# Editing a minibinder against a diatom BolA-like protein

The target is a BolA-like protein from Bacillariophyta, possibly a single domain of it: MSEVADQVKQVCETNFAPVEFVECIDESDGCGAKLRLTIASDVFDKVPLIQRHRKVQKILNEAGLGMDQIHAITIKAWTIEQYRKKQAA

The starting design is an 81-residue minibinder: NLLKRIKRRKFRKLLRLAKRLFKAVKDAMTKEEIKEFKEFFAAVKSVLEEDDLPEIDFEAMFEYMKTLKRKLEEIKKRKNQ

Predicted structure:
């Protein structure tokens, strides 16, 4: 379990509250260089996808978890409605 | 749905041109500028991979791309000084 992945998860839980779901998976060999992040929150309601990604990127940068530390991060920023639809499929 | 396919194709062409310009002027960029453009390209790639863009605003994406292009052109001018 990566310290960086845990930090990303905690920062997102705090900054996108209330969250339905947050998951951050380290896809590297434990060094935190490649992450997969999923966030389900009403913060993203009526927000274009490009702005959702920018919002997540900004929050991570402010927490010192930007691209200087994480070489690759895949972000899925969904509304709670979108998340629930994907689970039901 | 033909209109959405045309908009996606047009946007992908603009993205290829922006990436080409980025590579051409990257040596004149600060580390923060390089980071911003890489973050932009990653976000745009992710948006274009969505099958249906129900909450996507093509106007928001095109406006963002225009801003990116202006910034790249400014850097190109700086490089030529």
């Amino acid at each position: 379990m990566s310290e960086v992945a845990d930090q990303v998860k905690q920062v997102c839980e705090t900054n996108f509250a209330p969250v339905e779901f947050v998951e951050c998976i380290d896809e590297s060999d434990g060094c935190g260089a490649k992450l997969r992040l999923t966030i389900a929150s009403d913060v993203f309601d009526k927000v274009p996808l490009i702005q959702r990604h920018r919002k997540v990127q900004k929050i991570l940068n402010e927490a010192g978890l930007g691209m200087d530390q994480i070489h690759a991060i895949t972000i899925k920023a969904w509304t709670i409605e979108q998340y629930r639809k994907k689970q039901a499929a | 749905n033909l209109l959405k396919r045309i908009k996606r194709r047009k946007f992908r062409k603009l993205l290829r041109l922006a990436k080409r310009l980025f590579k051409a002027v990257k040596d004149a960029m600060t580390k923060e500028e390089i980071k911003e453009f890489k973050e932009f390209f990653a976000a745009v790639k992710s948006v274009l991979e969505e099958d249906d863009l129900p909450e996507i605003d093509f106007e928001a994406m095109f406006e963002y791309m225009k801003t990116l292009k202006r910034k790249l052109e400014e850097i190109k001018k700086r490089k030529n000084q």

The site centres on a target helix carrying hydrophobic L49 and I50, followed by polar H53, R54, Q57 and N61. The binder meets it mainly through helices 2 and 3. Binder V47, M61 and Y64 gather around target I50, while binder E39 hydrogen-bonds to target Q57 and N61.

All structures and binding effects here are computational predictions, with no experimental measurements behind them. Each mutant is built on, and compared with, the incumbent, meaning the best design so far.

## S46D and E49A

On binder helix 2, S46 only grazes target H53 and I75, and E49 has no lasting contact. With these edits, the binder is predicted to end up binding better, and both are carried forward.

D46 rests against target H53 and T74 and hydrogen-bonds to the backbone of I75, while A49 stays clear. A short carboxylate suits an exposed backbone NH on a strand, so D46 is the likelier contributor, though it is not tested alone.

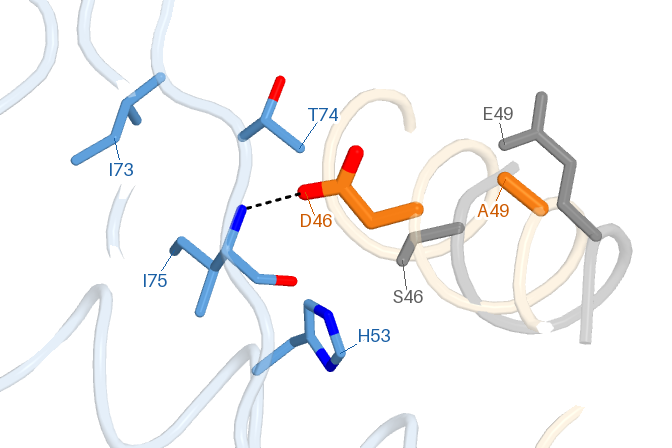
S46D and E49A with target H53, I73, T74 and I75; in the close-ups, old side chains are gray, new ones orange and target residues blue. Dashes in these pictures mark polar contacts in a single prediction; the text follows the consensus of the predictions, so the two can differ.

## D46N, A60V and Y64M

D46 holds the target's I75 backbone, while on helix 3, A60 touches target P48 and Y64 touches R54. This mutant seems binding-neutral in the prediction, so the incumbent stays.

N46 keeps contact with target H53 and I75 but loses the hydrogen bond, and M64 only brushes R54. V60 extends its reach to target I50 and Q51. Added packing may offset the losses.

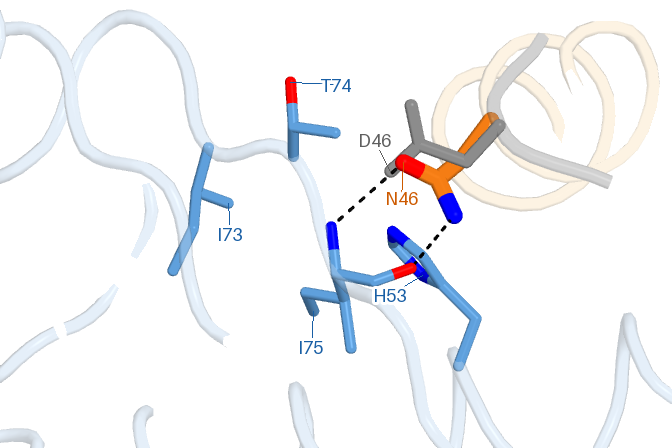
D46N with target H53, I73, T74 and I75.

## K35A, K38L and D46T

Along helix 2, K35 hydrogen-bonds to target N61, K38 leans on M67, and D46 bonds to the I75 backbone. The prediction flags this mutant as probably looser than the incumbent, and it is dropped.

A35 loses contact, L38 scarcely reaches target M67, and T46 touches I75 without bonding. Weakening both ends of the helix's contact patch at once plausibly explains the decline.

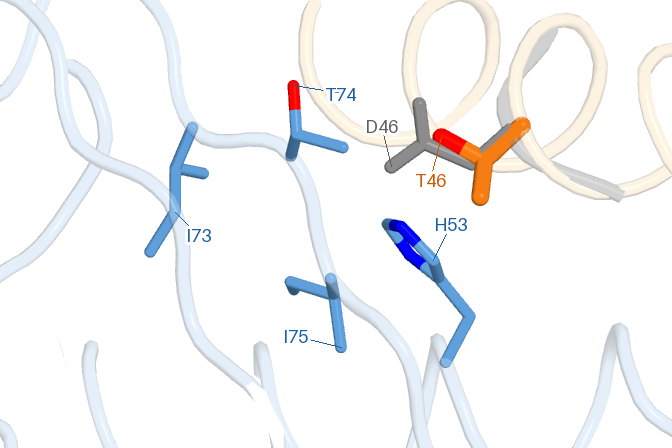
D46T with target H53, I73, T74 and I75.

## F37M, P54T and M65L

F37 on helix 2, P54 in a loop and M65 on helix 3 all lack lasting target contacts. All told, this variant is predicted to bind more strongly, and it becomes the incumbent.

The new residues also stay off the target, although binder Y64 now touches target Q51. The contacts do little to explain the gain, which might come from a change in how the binder's helices settle.

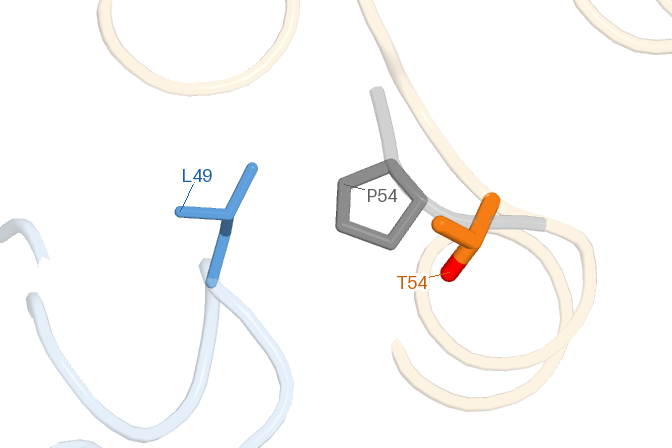
P54T with target L49.

## E36N and A60V

E36 on helix 2 skims target R54, and A60 sits against P48. Here the binder is expected to end up binding far worse, so neither edit is kept.

N36 hydrogen-bonds to target R54, but V60 leaves P48 and only grazes I50 and Q51. Binder M61 and Y64 both lose target I50, suggesting that helix 3 has shifted. Since A60V also appeared in a neutral mutant, its effect may depend on context.

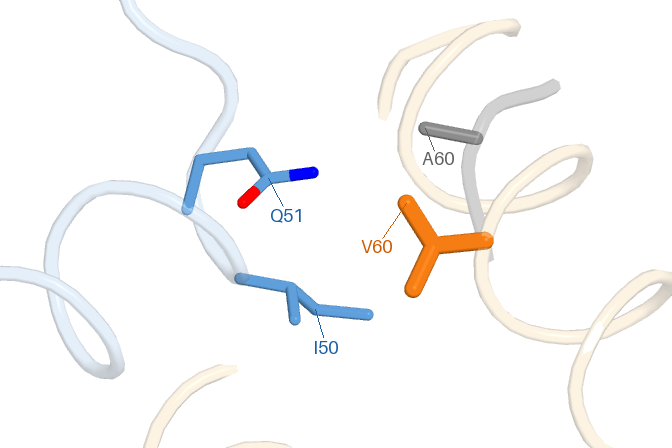
A60V with target I50 and Q51, the old binder superimposed on the new pose.

## E36D and I56E

E36 again makes only glancing contact with target R54, while I56 on helix 3 rests on P48. The pair seems to help predicted binding, and both edits join the incumbent.

D36 forms a salt bridge with target R54, while E56 barely reaches P48. The shorter acid may present its charge to the arginine more favorably, though the two edits are not separated.

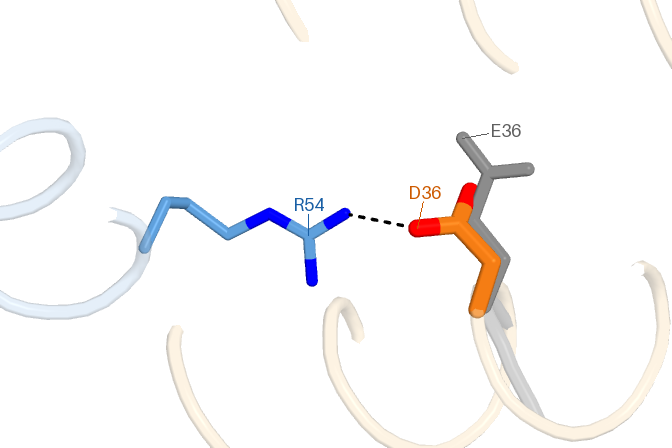
E36D with target R54.

## E39D and F40N

E39 hydrogen-bonds to target N61 and the Q57 backbone and lies against Q57 and M67. Its neighbor F40 brushes target R54. The model flags this mutant as probably far looser, and the incumbent stands.

D39 keeps the hydrogen bonds but loses the packing, and N40 bonds to target R54. Binder K35 loses a salt bridge to target D68. Extra polar contact apparently cannot replace the nonpolar surface that both edits remove.

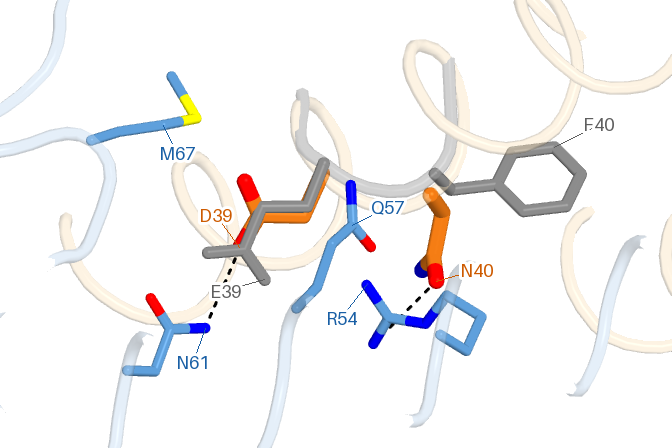
E39D and F40N with target R54, Q57, N61 and M67.

## K4A, V25I and K76E

K4 and V25 on helix 1 and K76 on helix 3 have no lasting contact with the target. Overall, the variant is computed to bind about the same, and it is not adopted.

The replacements make no contact either, which fits the unchanged result.

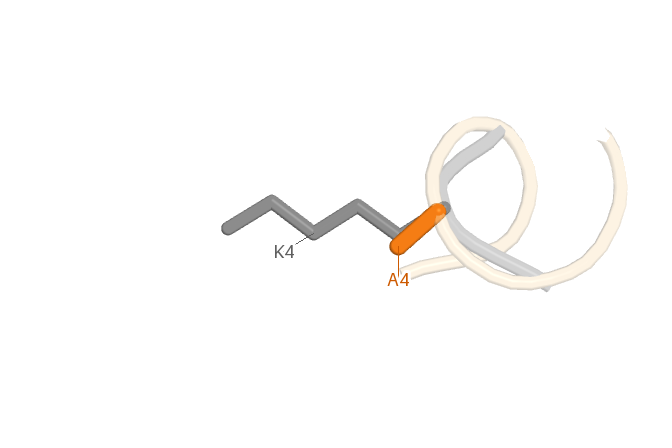
K4A, with no target residue near enough to draw.

## V47A and D52N

V47 on helix 2 nestles against target L49, I50 and H53, and loop residue D52 grazes K86. With this pair, the binder is predicted to end up binding much worse, and both edits are discarded.

A47 retains only target L49, which N52 also touches. Binder F11, F40 and V44 now meet target I50, but K35, K38 and A60 lose contacts. Trimming the valine probably leaves a gap that the binder fills by repositioning.

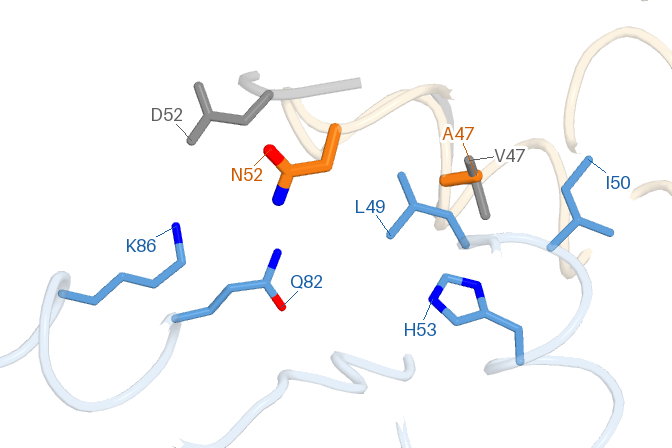
V47A and D52N with target L49, I50, H53, Q82 and K86.

## D36E, E39W and A60V

D36 pairs with target R54, E39 engages Q57, N61 and M67, and A60 touches P48. These edits seem to hurt predicted binding badly, and none is kept.

E36 preserves the salt bridge. W39 spreads over target I50, H53, R54 and Q57 and bonds to the H53 backbone, but gives up N61 and M67. V60 trades target P48 for I50 and Q51. The bulky indole may displace helix 2, since binder K35 and K38 also lose contacts.

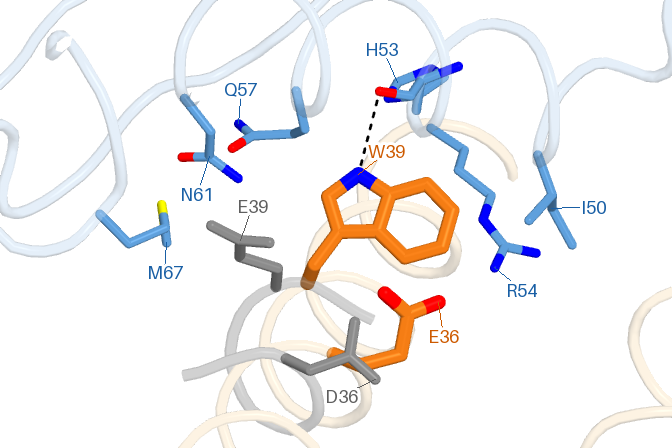
E39W and D36E with target I50, H53, R54, Q57, N61 and M67.

## V44L and Y64F

V44 on helix 2 lightly touches target I50, and Y64 lies across I50, Q51 and R54. This mutant is flagged as probably much looser in the model, leaving the incumbent in place.

L44 presses on target I50, but F64 loses the target altogether and binder A60 leaves P48. The larger leucine may push helix 3 away, or the missing hydroxyl may matter, although Y64M appeared in a neutral mutant.

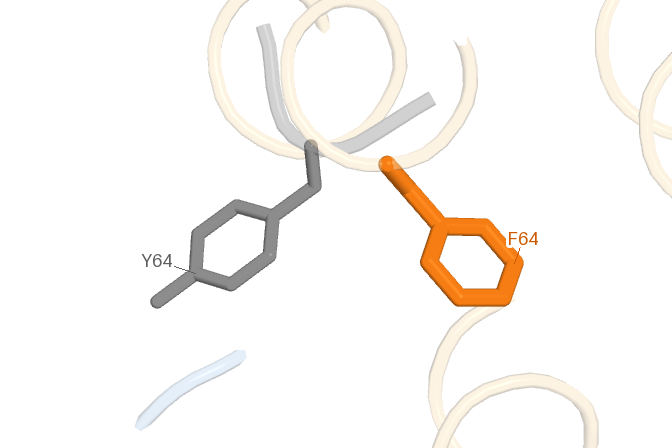
Y64F, with the old binder superimposed on the new pose and no target residue near enough to draw.

## K38G and A43Y

K38 leans on target M67, and A43 on helix 2 lightly contacts I50, H53, R54 and Q57. Taken together, the edits give far weaker predicted binding and are set aside.

The complex cannot be modelled reliably, so new contacts are unknown. Tyrosine may not fit between the helices of binder and target, and glycine tends to destabilize a helix.

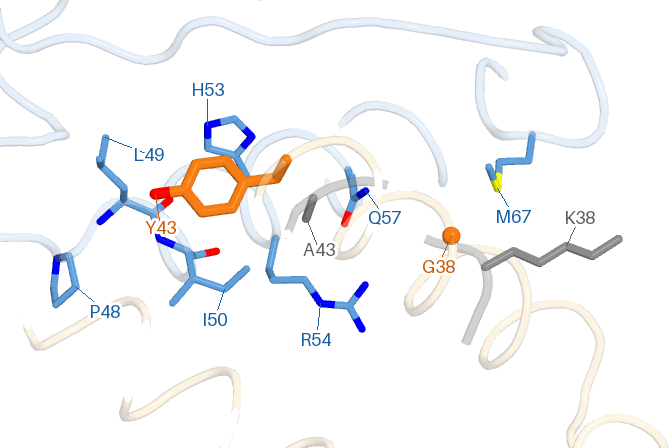
A43Y and K38G with target P48, L49, I50, H53, R54, Q57 and M67, the mutant superimposed on the earlier design's pose.

## D36Y, K38T and A43Q

D36 makes the salt bridge to target R54, K38 touches M67, and A43 sits close to the target helix. The binder is expected to end up binding worse, so the incumbent remains.

Y36 lies against target R54, with a hydrogen bond replacing the salt bridge. T38 keeps target M67, and Q43 meets H53 and R54. Binder K35 loses target N61 and D68. Lost charge pairing is a plausible cause, perhaps with crowding at 43.

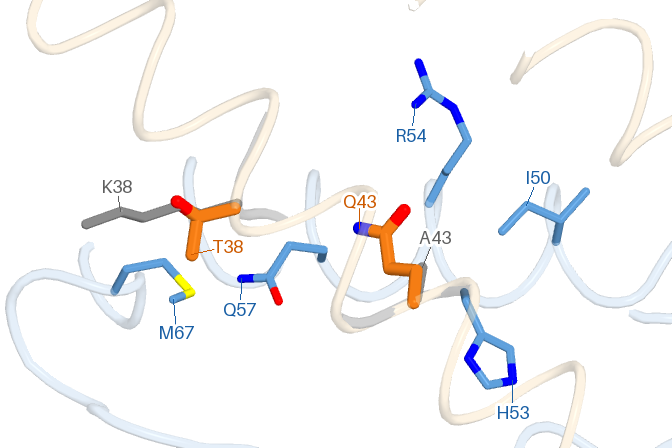
A43Q and K38T with target I50, H53, R54, Q57 and M67.

## E39R and A43S

E39 bonds to target Q57 and N61, while A43 faces the same helix. In the prediction, this pair seems to hurt binding greatly, and it is not carried forward.

R39 keeps target Q57 and M67, and S43 bonds to Q57, but binder positions 35 and 39 both lose their bonds to target N61. Reversing the charge beside the binder's lysines may upset that network.

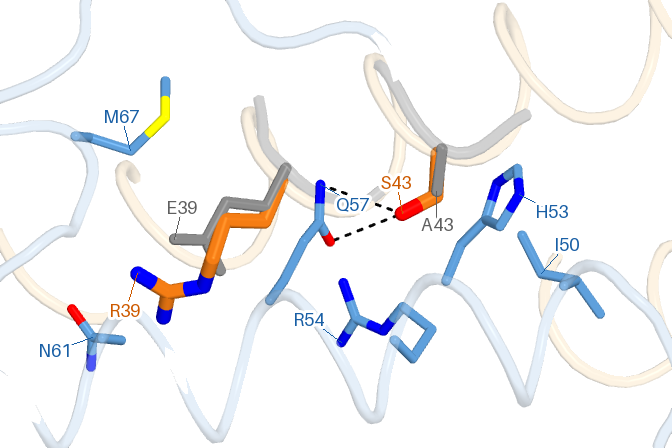
E39R and A43S with target I50, H53, R54, Q57, N61 and M67.

## D46Y, A60W and Y64N

D46 grips the target's I75 backbone, A60 touches P48, and Y64 covers I50, Q51 and R54. The prediction marks this mutant as probably far looser, and it is dropped.

Y46 reaches target L49, H53, I75 and K76 and bonds to the A77 backbone. W60 spans target P48, I50 and Q51, while N64 only bonds to R54. Binder K35, D36 and K38 lose interactions, suggesting that the large rings pry the far end of the interface loose.

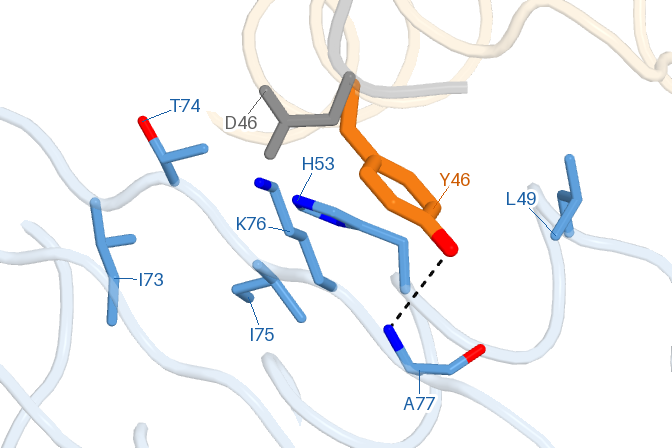
D46Y with target L49, H53, I73, T74, I75, K76 and A77.

## D46T and D57I

D46 bonds to the backbone of target I75. D57 on helix 3 rests against target L49 and bonds to its backbone. All told, this variant is predicted to bind far more weakly, and it is not kept.

No trustworthy model of the complex emerges. Isoleucine's side chain cannot hydrogen-bond, and T46 missed the I75 bond earlier, so both backbone anchors are probably gone.

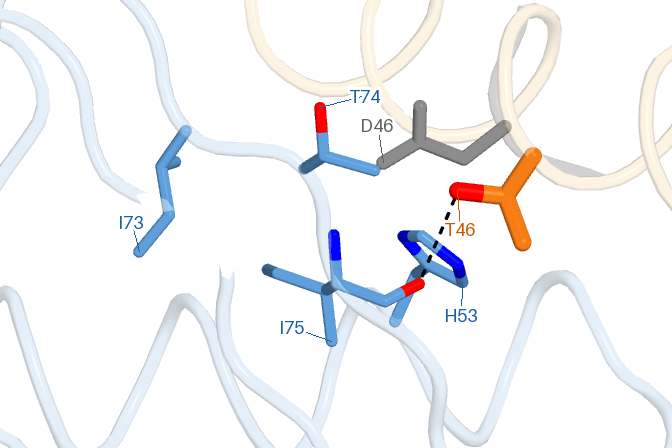
D46T with target H53, I73, T74 and I75.

## The final design

The best design overall carries E36D, F37M, S46D, E49A, P54T, I56E and M65L. It is predicted to bind far better than the start, with a confidently modelled interface.

Its sequence is: NLLKRIKRRKFRKLLRLAKRLFKAVKDAMTKEEIKDMKEFFAAVKDVLAEDDLTEEDFEAMFEYLKTLKRKLEEIKKRKNQ

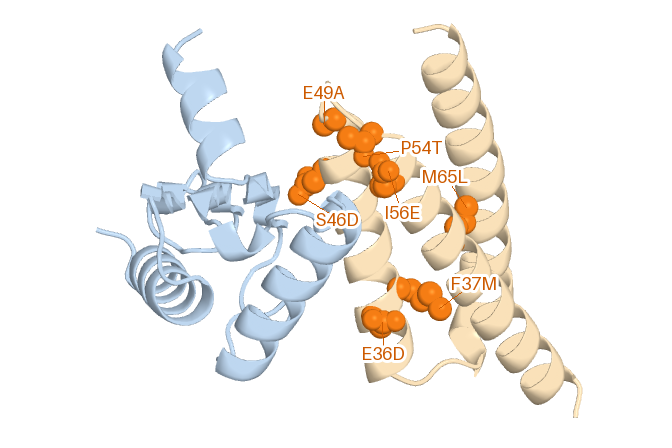
The final complex, with the target pale blue, the binder pale orange and side chains that differ from the start as orange spheres.

## What this target wants

Because edits come in groups, these preferences are inferences. The predictions favor a snug hydrophobic centre, with binder V47, A60, M61 and Y64 covering target P48, L49 and I50. They also favor a small, nonpolar residue at binder position 43.

Around that centre, they favor well-placed acids: aspartates at 46 and 57 for the target's I75 and L49 backbones, an acid at 36 for R54, and glutamate at 39 for Q57, N61 and M67. Binder K35 and K38 extend the interface to target N61, D68 and M67, while E50 reaches L49 and W78.

The predictions disfavor mutants that put large aromatics at 39, 43, 46 or 60, shrink V47, shorten E39 or reverse its charge, or remove both backbone anchors. New contacts often accompany weaker predicted binding when established ones are lost, so judge each edit by the whole interface.